The starting design was a 112-residue nanobody that sat against the strands and adjoining loops of its target, a CUB domain-containing protein from Panpulmonata. All structures and binding outcomes described here were computed, and none was measured experimentally.

Target sequence: MSCTDLWPIALSVFIIVSSPVFCKGKTNGRVIQTLEDEIGAENFTYYKLHRSGALRLELKSLLGDVDIYVSTEVQHPDYSNYDLKSETCGLDVIQIPSTMSRPVYIALFGHPNYLLSKYRLSTLEVEEPALDDYEILVDKYE

Starting nanobody sequence: EVQLVESGGGLVQAGGSLRLSCVASGITIRYDSLAWYRQPPGNERDWVATIGGHGTWYADSVKGRFTVSRDNAKNTLYLQMNSLEPEDTATYYCWDQSRNIWGQGTLVTVSS

The two are predicted to dock like this:
């Protein structure tokens, strides 16, 4: 899916129709980690998520478009090897179930249509007490 | 137009079973991450079950009683609910997480 076409801009009206009215609940969760980085076209960047409990990953494409894939079984997830994914324009959301095993492997993928993309990846605590608030939640790895 | 439409809700006695359906139109859900949530009357929306590319996950409160599945030919997500309890009374919503699209919900009422 490309975010540079007039189609995505025209569909912003449809995005308004499709979901914000019916929020996932009143409590959006507390942001506990935010990081920003850049990624080139067709490149992958990988992170691990160690923290237990229900969490939400929010990936905002500040420039270009970045997709997200996660897996507990595959250390380098991709568009063919994932447990959960999000490939929307602008903002991608992954709700990590509380019963999903840890660590969760996270792959970010730079969309081929953008030579350079910039992103913000936020981890939010969702309605469960945090047991390890001060630990590093998402670690970049090779 | 892209839509998710839930159906199959209704009134059922405790111990009974229901199967909910979530039919997608305007998109193909075959490879999407999909979930069921429920909102009990007067309460916040709670996660129920998730089906991804290669796995399923359940809230502890429904594990063993509910089964999430997908029929790609019918472009439909299912929730099979067995051994229903009054505490399962809620409006059930499907969510395509990959696309961040919610359905409108279907009401399930479990009477004792």
């Amino acid at each position: 899916m490309s975010c540079t076409d007039l189609w995505p801009i025209a569909l912003s009206v449809f995005i308004i129709v499709s979901s914000p009215v019916f929020c996932k609940g009143k409590t959006n969760g507390r942001v506990i980690q935010t990081l920003e980085d850049e990624i080139g076209a067709e490149n992958f960047t990988y992170y691990k998520l160690h923290r237990s409990g229900a969490l939400r990953l929010e990936l905002k494409s500040l420039l270009g478009d970045v997709d997200i894939y996660v897996s507990t079984e595959v250390q380098h997830p991709d568009y063919s090897n994932y447990d959960l994914k999000s490939e929307t324009c602008g903002l991608d959301v992954i709700q990590i179930p509380s019963t999903m095993s840890r660590p969760v492997y996270i792959a970010l993928f730079g969309h081929p249509n953008y030579l350079l993309s910039k992103y913000r990846l936020s981890t939010l605590e969702v309605e469960e007490p945090a047991l390890d608030d001060y630990e590093i939640l998402v670690d970049k790895y090779e | 137009e892209v839509q998710l439409v839930e159906s199959g809700g209704g009134l059922v006695q405790a111990g009974g079973s229901l199967r909910l359906s979530c039919v997608a139109s305007g998109i193909t859900i075959r490879y999407d991450s999909l979930a069921w949530y429920r909102q009990p009357p007067g309460n916040e929306r709670d996660w129920v079950a998730t089906i991804g590319g290669h796995g399923t996950w359940y809230a502890d409160s429904v594990k063993g009683r509910f089964t999430v599945s997908r029929d790609n030919a019918k472009n439909t997500l299912y929730l099979q609910m067995n051994s229903l309890e009054p505490e399962d009374t809620a409006t059930y919503y499907c969510w395509d997480q990959s696309r961040n699209i919610w359905g409108q919900g279907t009401l399930v009422t479990v009477s004792s």

Residues were numbered sequentially along each chain, without an antibody numbering scheme. In the binder's CDR1, Tyr31 and Ser33 met target Tyr82, Leu84 and Lys85. CDR2 formed a backbone hydrogen bond from Gly53 to target Asp83, while its Trp57 joined framework Trp47 against target Pro97. In CDR3, Trp95 and Gln97 lay against the target strand carrying Ile94 and Gln95, and Ser98 engaged target Lys85 and Glu87. Each candidate carried one substitution in the parent sequence, meaning the best design up to that point.

## Candidate 1: Asn100Ser

Asn100Ser shortened a CDR3 residue that only grazed target Thr88. Predicted binding held about steady, and the parent sequence was retained. The pose shifted, but serine remained just as marginal a contact for target Thr88, suggesting that this side chain contributed little.

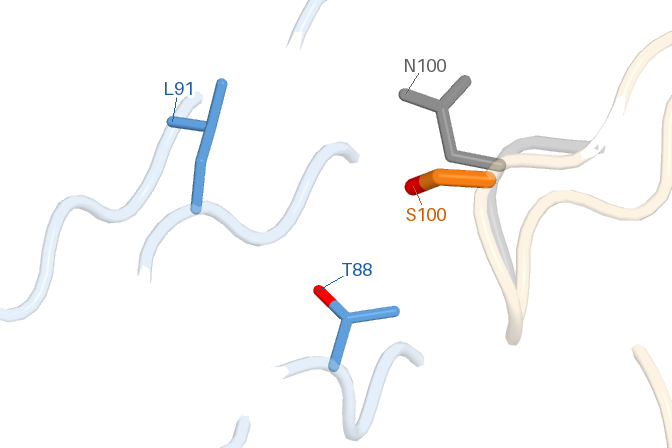
Asn100Ser is shown with the old side chain in gray, the new one in orange, and target Thr88 and Leu91 in blue. These views use one predicted model apiece and draw its polar contacts as dashes; the text follows the consensus of the predictions, so the two can differ.

## Candidate 2: Gly52Ser

Gly52Ser added a small side chain in CDR2, where glycine made only faint contact with target Asp83 and Leu84. The computed verdict was much weaker binding, and the substitution was discarded. The nanobody could no longer be placed with confidence, perhaps because the loop needed the compactness or backbone freedom of glycine.

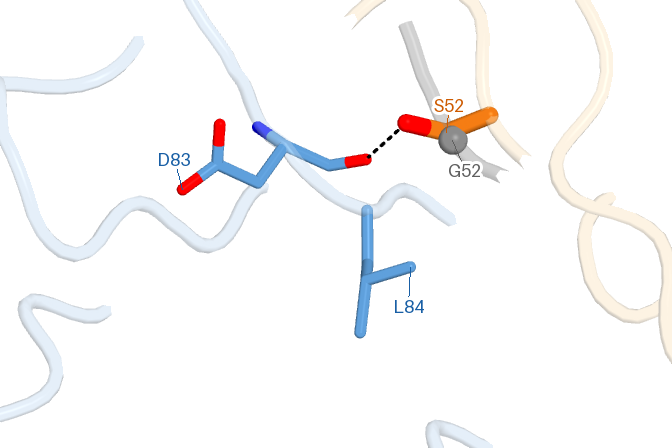
Gly52Ser is shown beside target Asp83 and Leu84.

## Candidate 3: Trp57Phe

Trp57Phe reduced the CDR2 aromatic side chain that rested against target Asp83, Pro97 and Met100. The variant was predicted to perform far worse than the parent sequence and was dropped. No reliable pose emerged. The smaller ring probably could not cover the proline and methionine surface as the indole had.

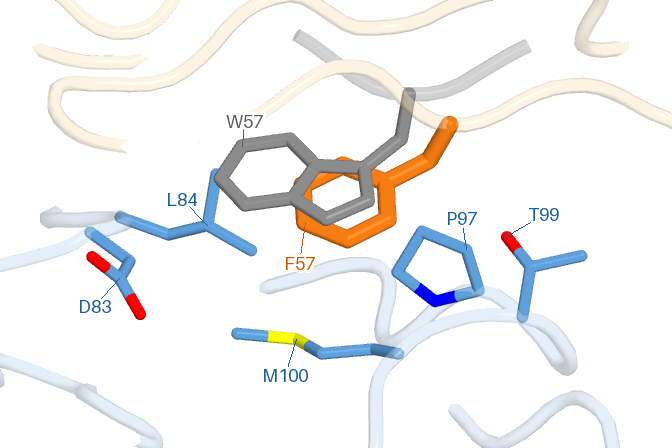
Trp57Phe is shown with target Asp83, Leu84, Pro97, Thr99 and Met100.

## Candidate 4: Ser33Glu

Ser33Glu placed an acid in CDR1, where serine touched target Leu84 and hydrogen-bonded to the backbone of target Lys85. The prediction indicated little change in affinity, so serine stayed.

In a shifted pose, glutamate lay against target Leu84 and Gln95 and hydrogen-bonded to the latter's backbone. Binder Thr50, His54 and Trp57 gained contacts with target Pro97, Tyr82 and Leu84, respectively, while binder Tyr31, Gln97 and Ser98 lost hydrogen bonds. These gains and losses appeared to cancel.

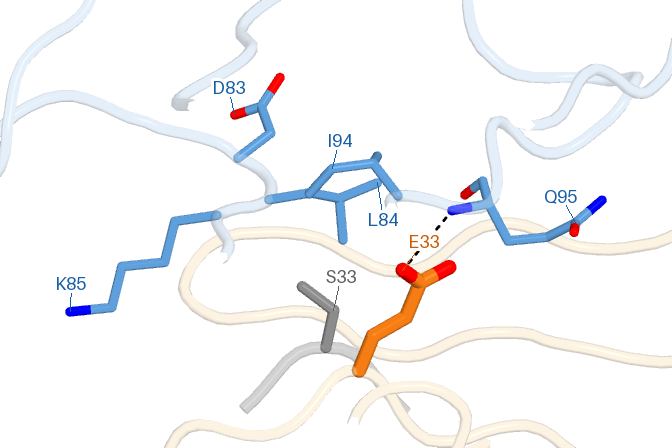
Ser33Glu is shown with target residues including Leu84, Lys85 and Gln95.

## Candidate 5: Gly53Arg

Gly53Arg introduced a long, basic side chain at a CDR2 position that had offered only a backbone hydrogen bond to target Asp83. Its predicted effect on binding was favorable, and the candidate became the parent sequence. Arginine preserved that bond, leaned on target Tyr82 and hydrogen-bonded to the backbone of target Ser80. The gain probably came from extending the interface without disturbing the backbone pairing.

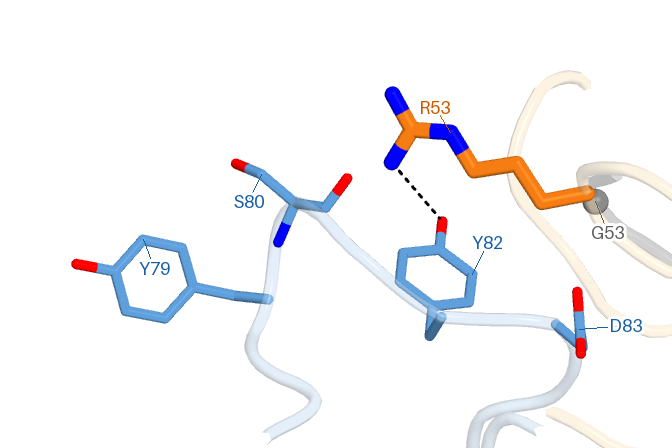
Gly53Arg is shown with target Tyr79, Ser80, Tyr82 and Asp83.

## Candidate 6: Ser98Thr

Ser98Thr added a methyl group to a CDR3 residue that lay against target Lys85 and formed hydrogen bonds with target Lys85, Ser86 and Glu87. Modelled binding rose, and Thr98 was carried forward alongside Arg53. Threonine retained the interactions with target Lys85 and Glu87 but lost the bond to Ser86. The contacts therefore did not explain the gain, although the branched side chain may have steadied the local backbone.

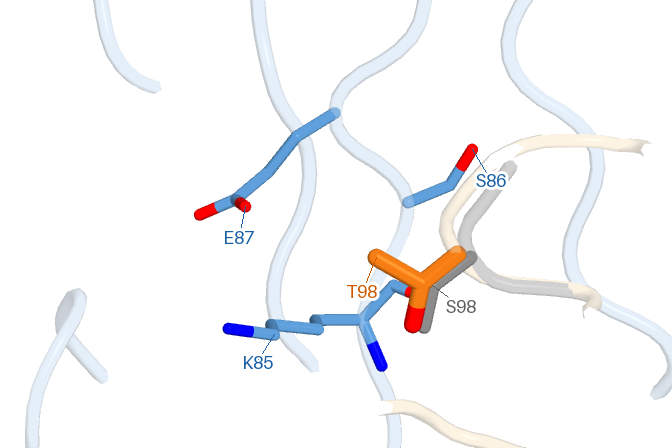
Ser98Thr is shown alongside target Lys85, Ser86 and Glu87.

## Candidate 7: Ser33Asp

Ser33Asp put a short acid in place of the CDR1 serine that contacted target Leu84 and the Lys85 backbone. Predicted binding worsened sharply, and serine was kept. The complex had no dependable arrangement. Aspartate may have forfeited the hydroxyl's hydrogen bond while lacking the reach that gave glutamate alternative contacts, though the two acids were tested in different parent sequences.

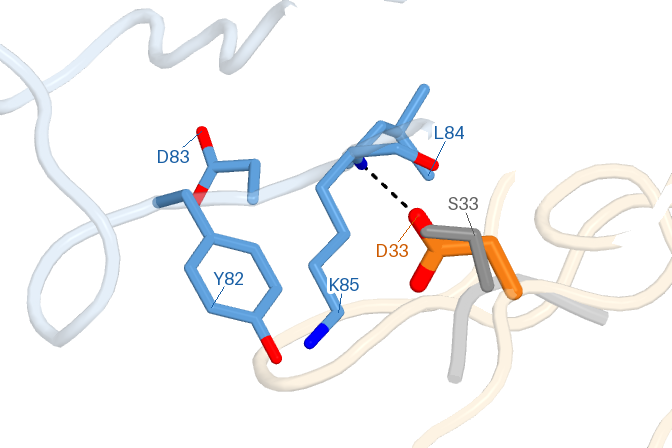
Ser33Asp is shown with target Tyr82, Asp83, Leu84 and Lys85.

## Candidate 8: Ser33Arg

Ser33Arg brought a long, positive side chain to the same site beside target Leu84 and Lys85. This variant fared far worse than the parent sequence in the prediction and was set aside. Its placement was uncertain, plausibly because the bulky guanidinium group could not be accommodated where serine had approached the target backbone.

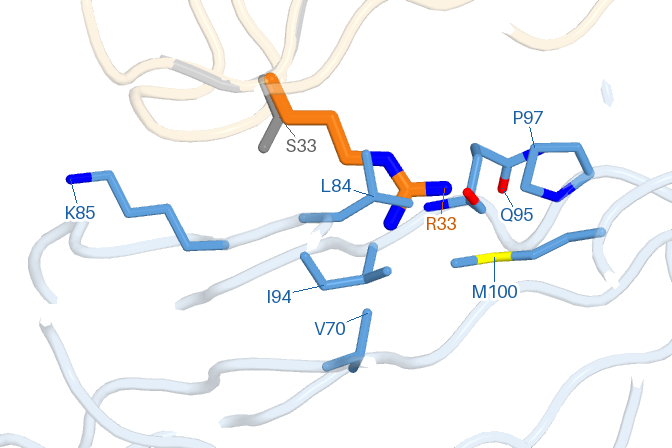
Ser33Arg is laid onto the parent pose, with target residues including Leu84, Lys85 and Gln95.

## Candidate 9: Arg99Pro

Arg99Pro altered a CDR3 residue that merely brushed target Met1 and Thr88. The calculation flagged a large loss of affinity, and arginine was retained. Proline still grazed target Thr88, and the backbone of binder Gln97 gained a hydrogen bond to target Ser86, so the contacts offered no clear explanation. Proline's rigid ring and missing amide hydrogen may have strained CDR3 next to Thr98.

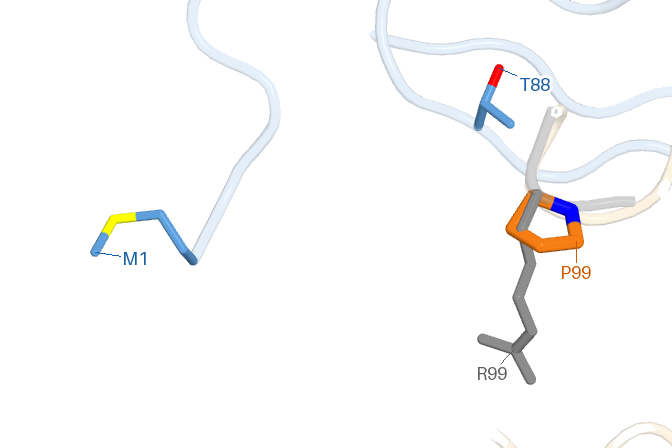
Arg99Pro is shown with target Met1 and Thr88.

## Candidate 10: Gln97Thr

Gln97Thr replaced the CDR3 glutamine that rested on target Ile94 and hydrogen-bonded to the backbone of target Gln95. The computed effect was strongly unfavorable, leaving the parent sequence unchanged. No trustworthy pose was obtained. The short, branched threonine probably could not reach along the target strand as glutamine had.

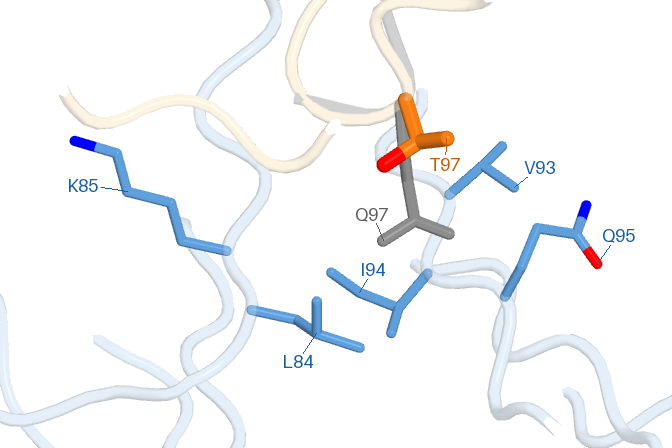
Gln97Thr is shown with target residues including Val93, Ile94 and Gln95.

## Candidate 11: Gly52Leu

Gly52Leu installed a hydrophobic side chain where the CDR2 glycine skimmed target Asp83 and Leu84. Predicted binding fell steeply, and glycine stayed. As with serine, the binder's position could not be resolved. Similar results for polar and nonpolar replacements pointed to a constraint of space or backbone geometry.

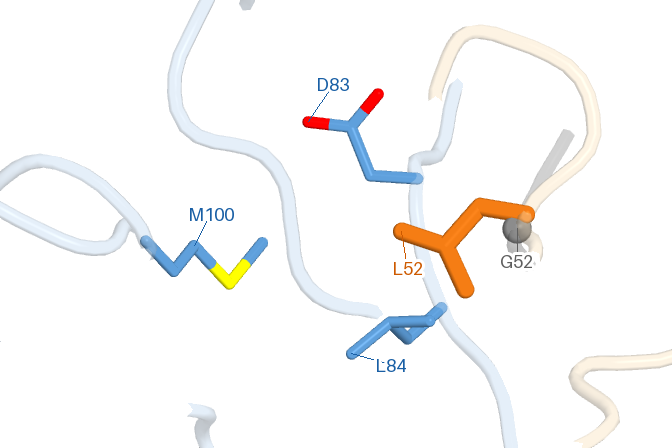
Gly52Leu is laid onto the parent pose beside target Asp83, Leu84 and Met100.

## Candidate 12: Thr98Trp

Thr98Trp exchanged the CDR3 threonine, hydrogen-bonded to the backbone at target Lys85 and Glu87, for a large aromatic residue. The modelled verdict was far poorer binding, and the substitution was rejected. No convincing complex was found. Tryptophan removed the hydroxyl and was probably too bulky for such a close approach of the two backbones.

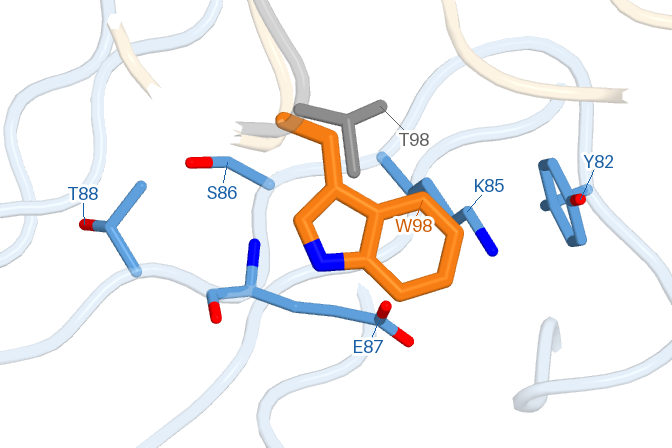
Thr98Trp is laid onto the parent pose, with target residues including Lys85, Ser86 and Glu87.

## Candidate 13: Ser33Met

Ser33Met placed a flexible, nonpolar chain where the CDR1 serine met target Leu84 and the Lys85 backbone. The variant was expected to bind far less well than the parent sequence and was not kept. Its pose was unreliable. Methionine resembled glutamate in length but presumably could supply neither serine's hydrogen bond nor the substitute that glutamate had found.

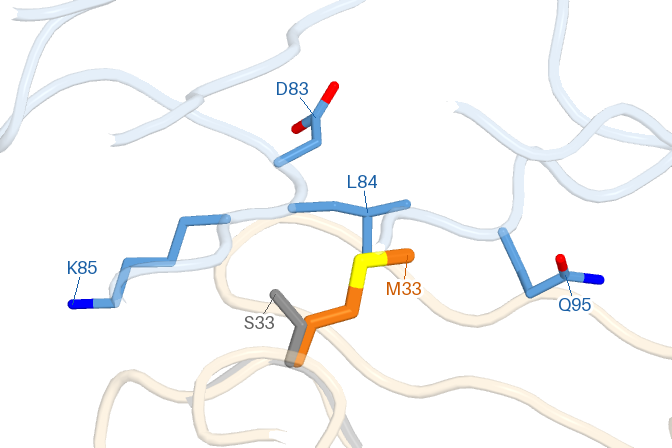
Ser33Met is laid onto the parent pose with target Asp83, Leu84, Lys85 and Gln95.

## Candidate 14: Gln97Asn

Gln97Asn shortened the CDR3 amide side chain that engaged target Ile94 and the Gln95 backbone. The prediction signalled a large drop in affinity, and the parent sequence stood. Asparagine hydrogen-bonded to the backbone of target Val93 instead and lost the packing against Ile94. An amide alone thus seemed insufficient without the length to cover that surface.

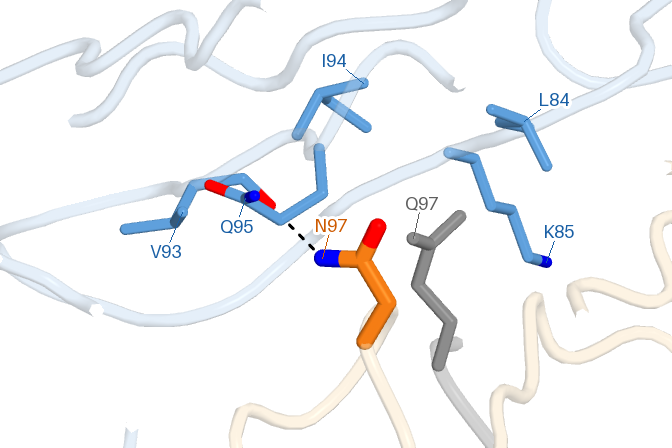
Gln97Asn is shown with target residues including Val93, Ile94 and Gln95.

## Candidate 15: Gln97Met

Gln97Met replaced the same glutamine, in contact with target Ile94 and Gln95, with a nonpolar residue of similar length. Its effect on binding was computed to be favorable, and it entered the parent sequence. Methionine gave up the hydrogen bond but nestled against target Leu84, Ile94 and Gln95. Together with the threonine and asparagine results, this suggested that reach and hydrophobic contact mattered more here than hydrogen bonding.

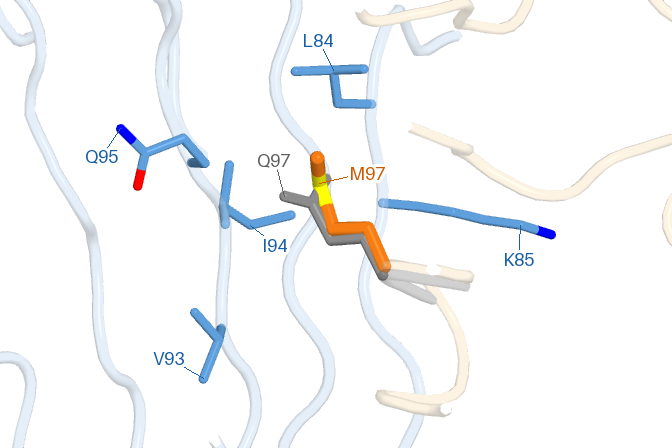
Gln97Met is shown with target residues including Leu84, Ile94 and Gln95.

## The resulting design and the target's preferences

The best design combined Gly53Arg, Ser98Thr and Gln97Met. It was predicted to bind far better than the starting nanobody, with a confidently modelled interface.

Final nanobody sequence: EVQLVESGGGLVQAGGSLRLSCVASGITIRYDSLAWYRQPPGNERDWVATIGRHGTWYADSVKGRFTVSRDNAKNTLYLQMNSLEPEDTATYYCWDMTRNIWGQGTLVTVSS

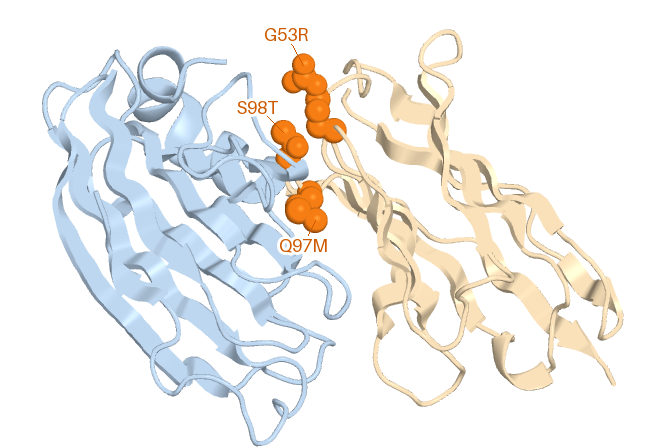
The final complex is shown with the target in pale blue, the binder in pale orange, and the side chains that differ from the start as orange spheres.

The predictions favored a binder that hydrogen-bonded to the target backbone between Ser80 and Glu87 while covering the target's nonpolar Leu84, Ile94, Pro97 and Met100. Small hydroxyl residues suited the first role, with serine at binder position 33 and threonine at 98, while arginine at 53 extended the contact to target Ser80 and Tyr82. The second role favored a long, nonpolar methionine at binder position 97 and a broad tryptophan ring at 57, supported by binder Trp47 and Trp95, which were not varied.

The predictions argued against adding a side chain at binder position 52, shrinking those at 57 or 97, placing a bulky residue at 98, or introducing proline at 99. At binder position 33, aspartate, arginine and methionine were strongly disfavored, and glutamate was tolerated only with a shifted pose and no predicted gain.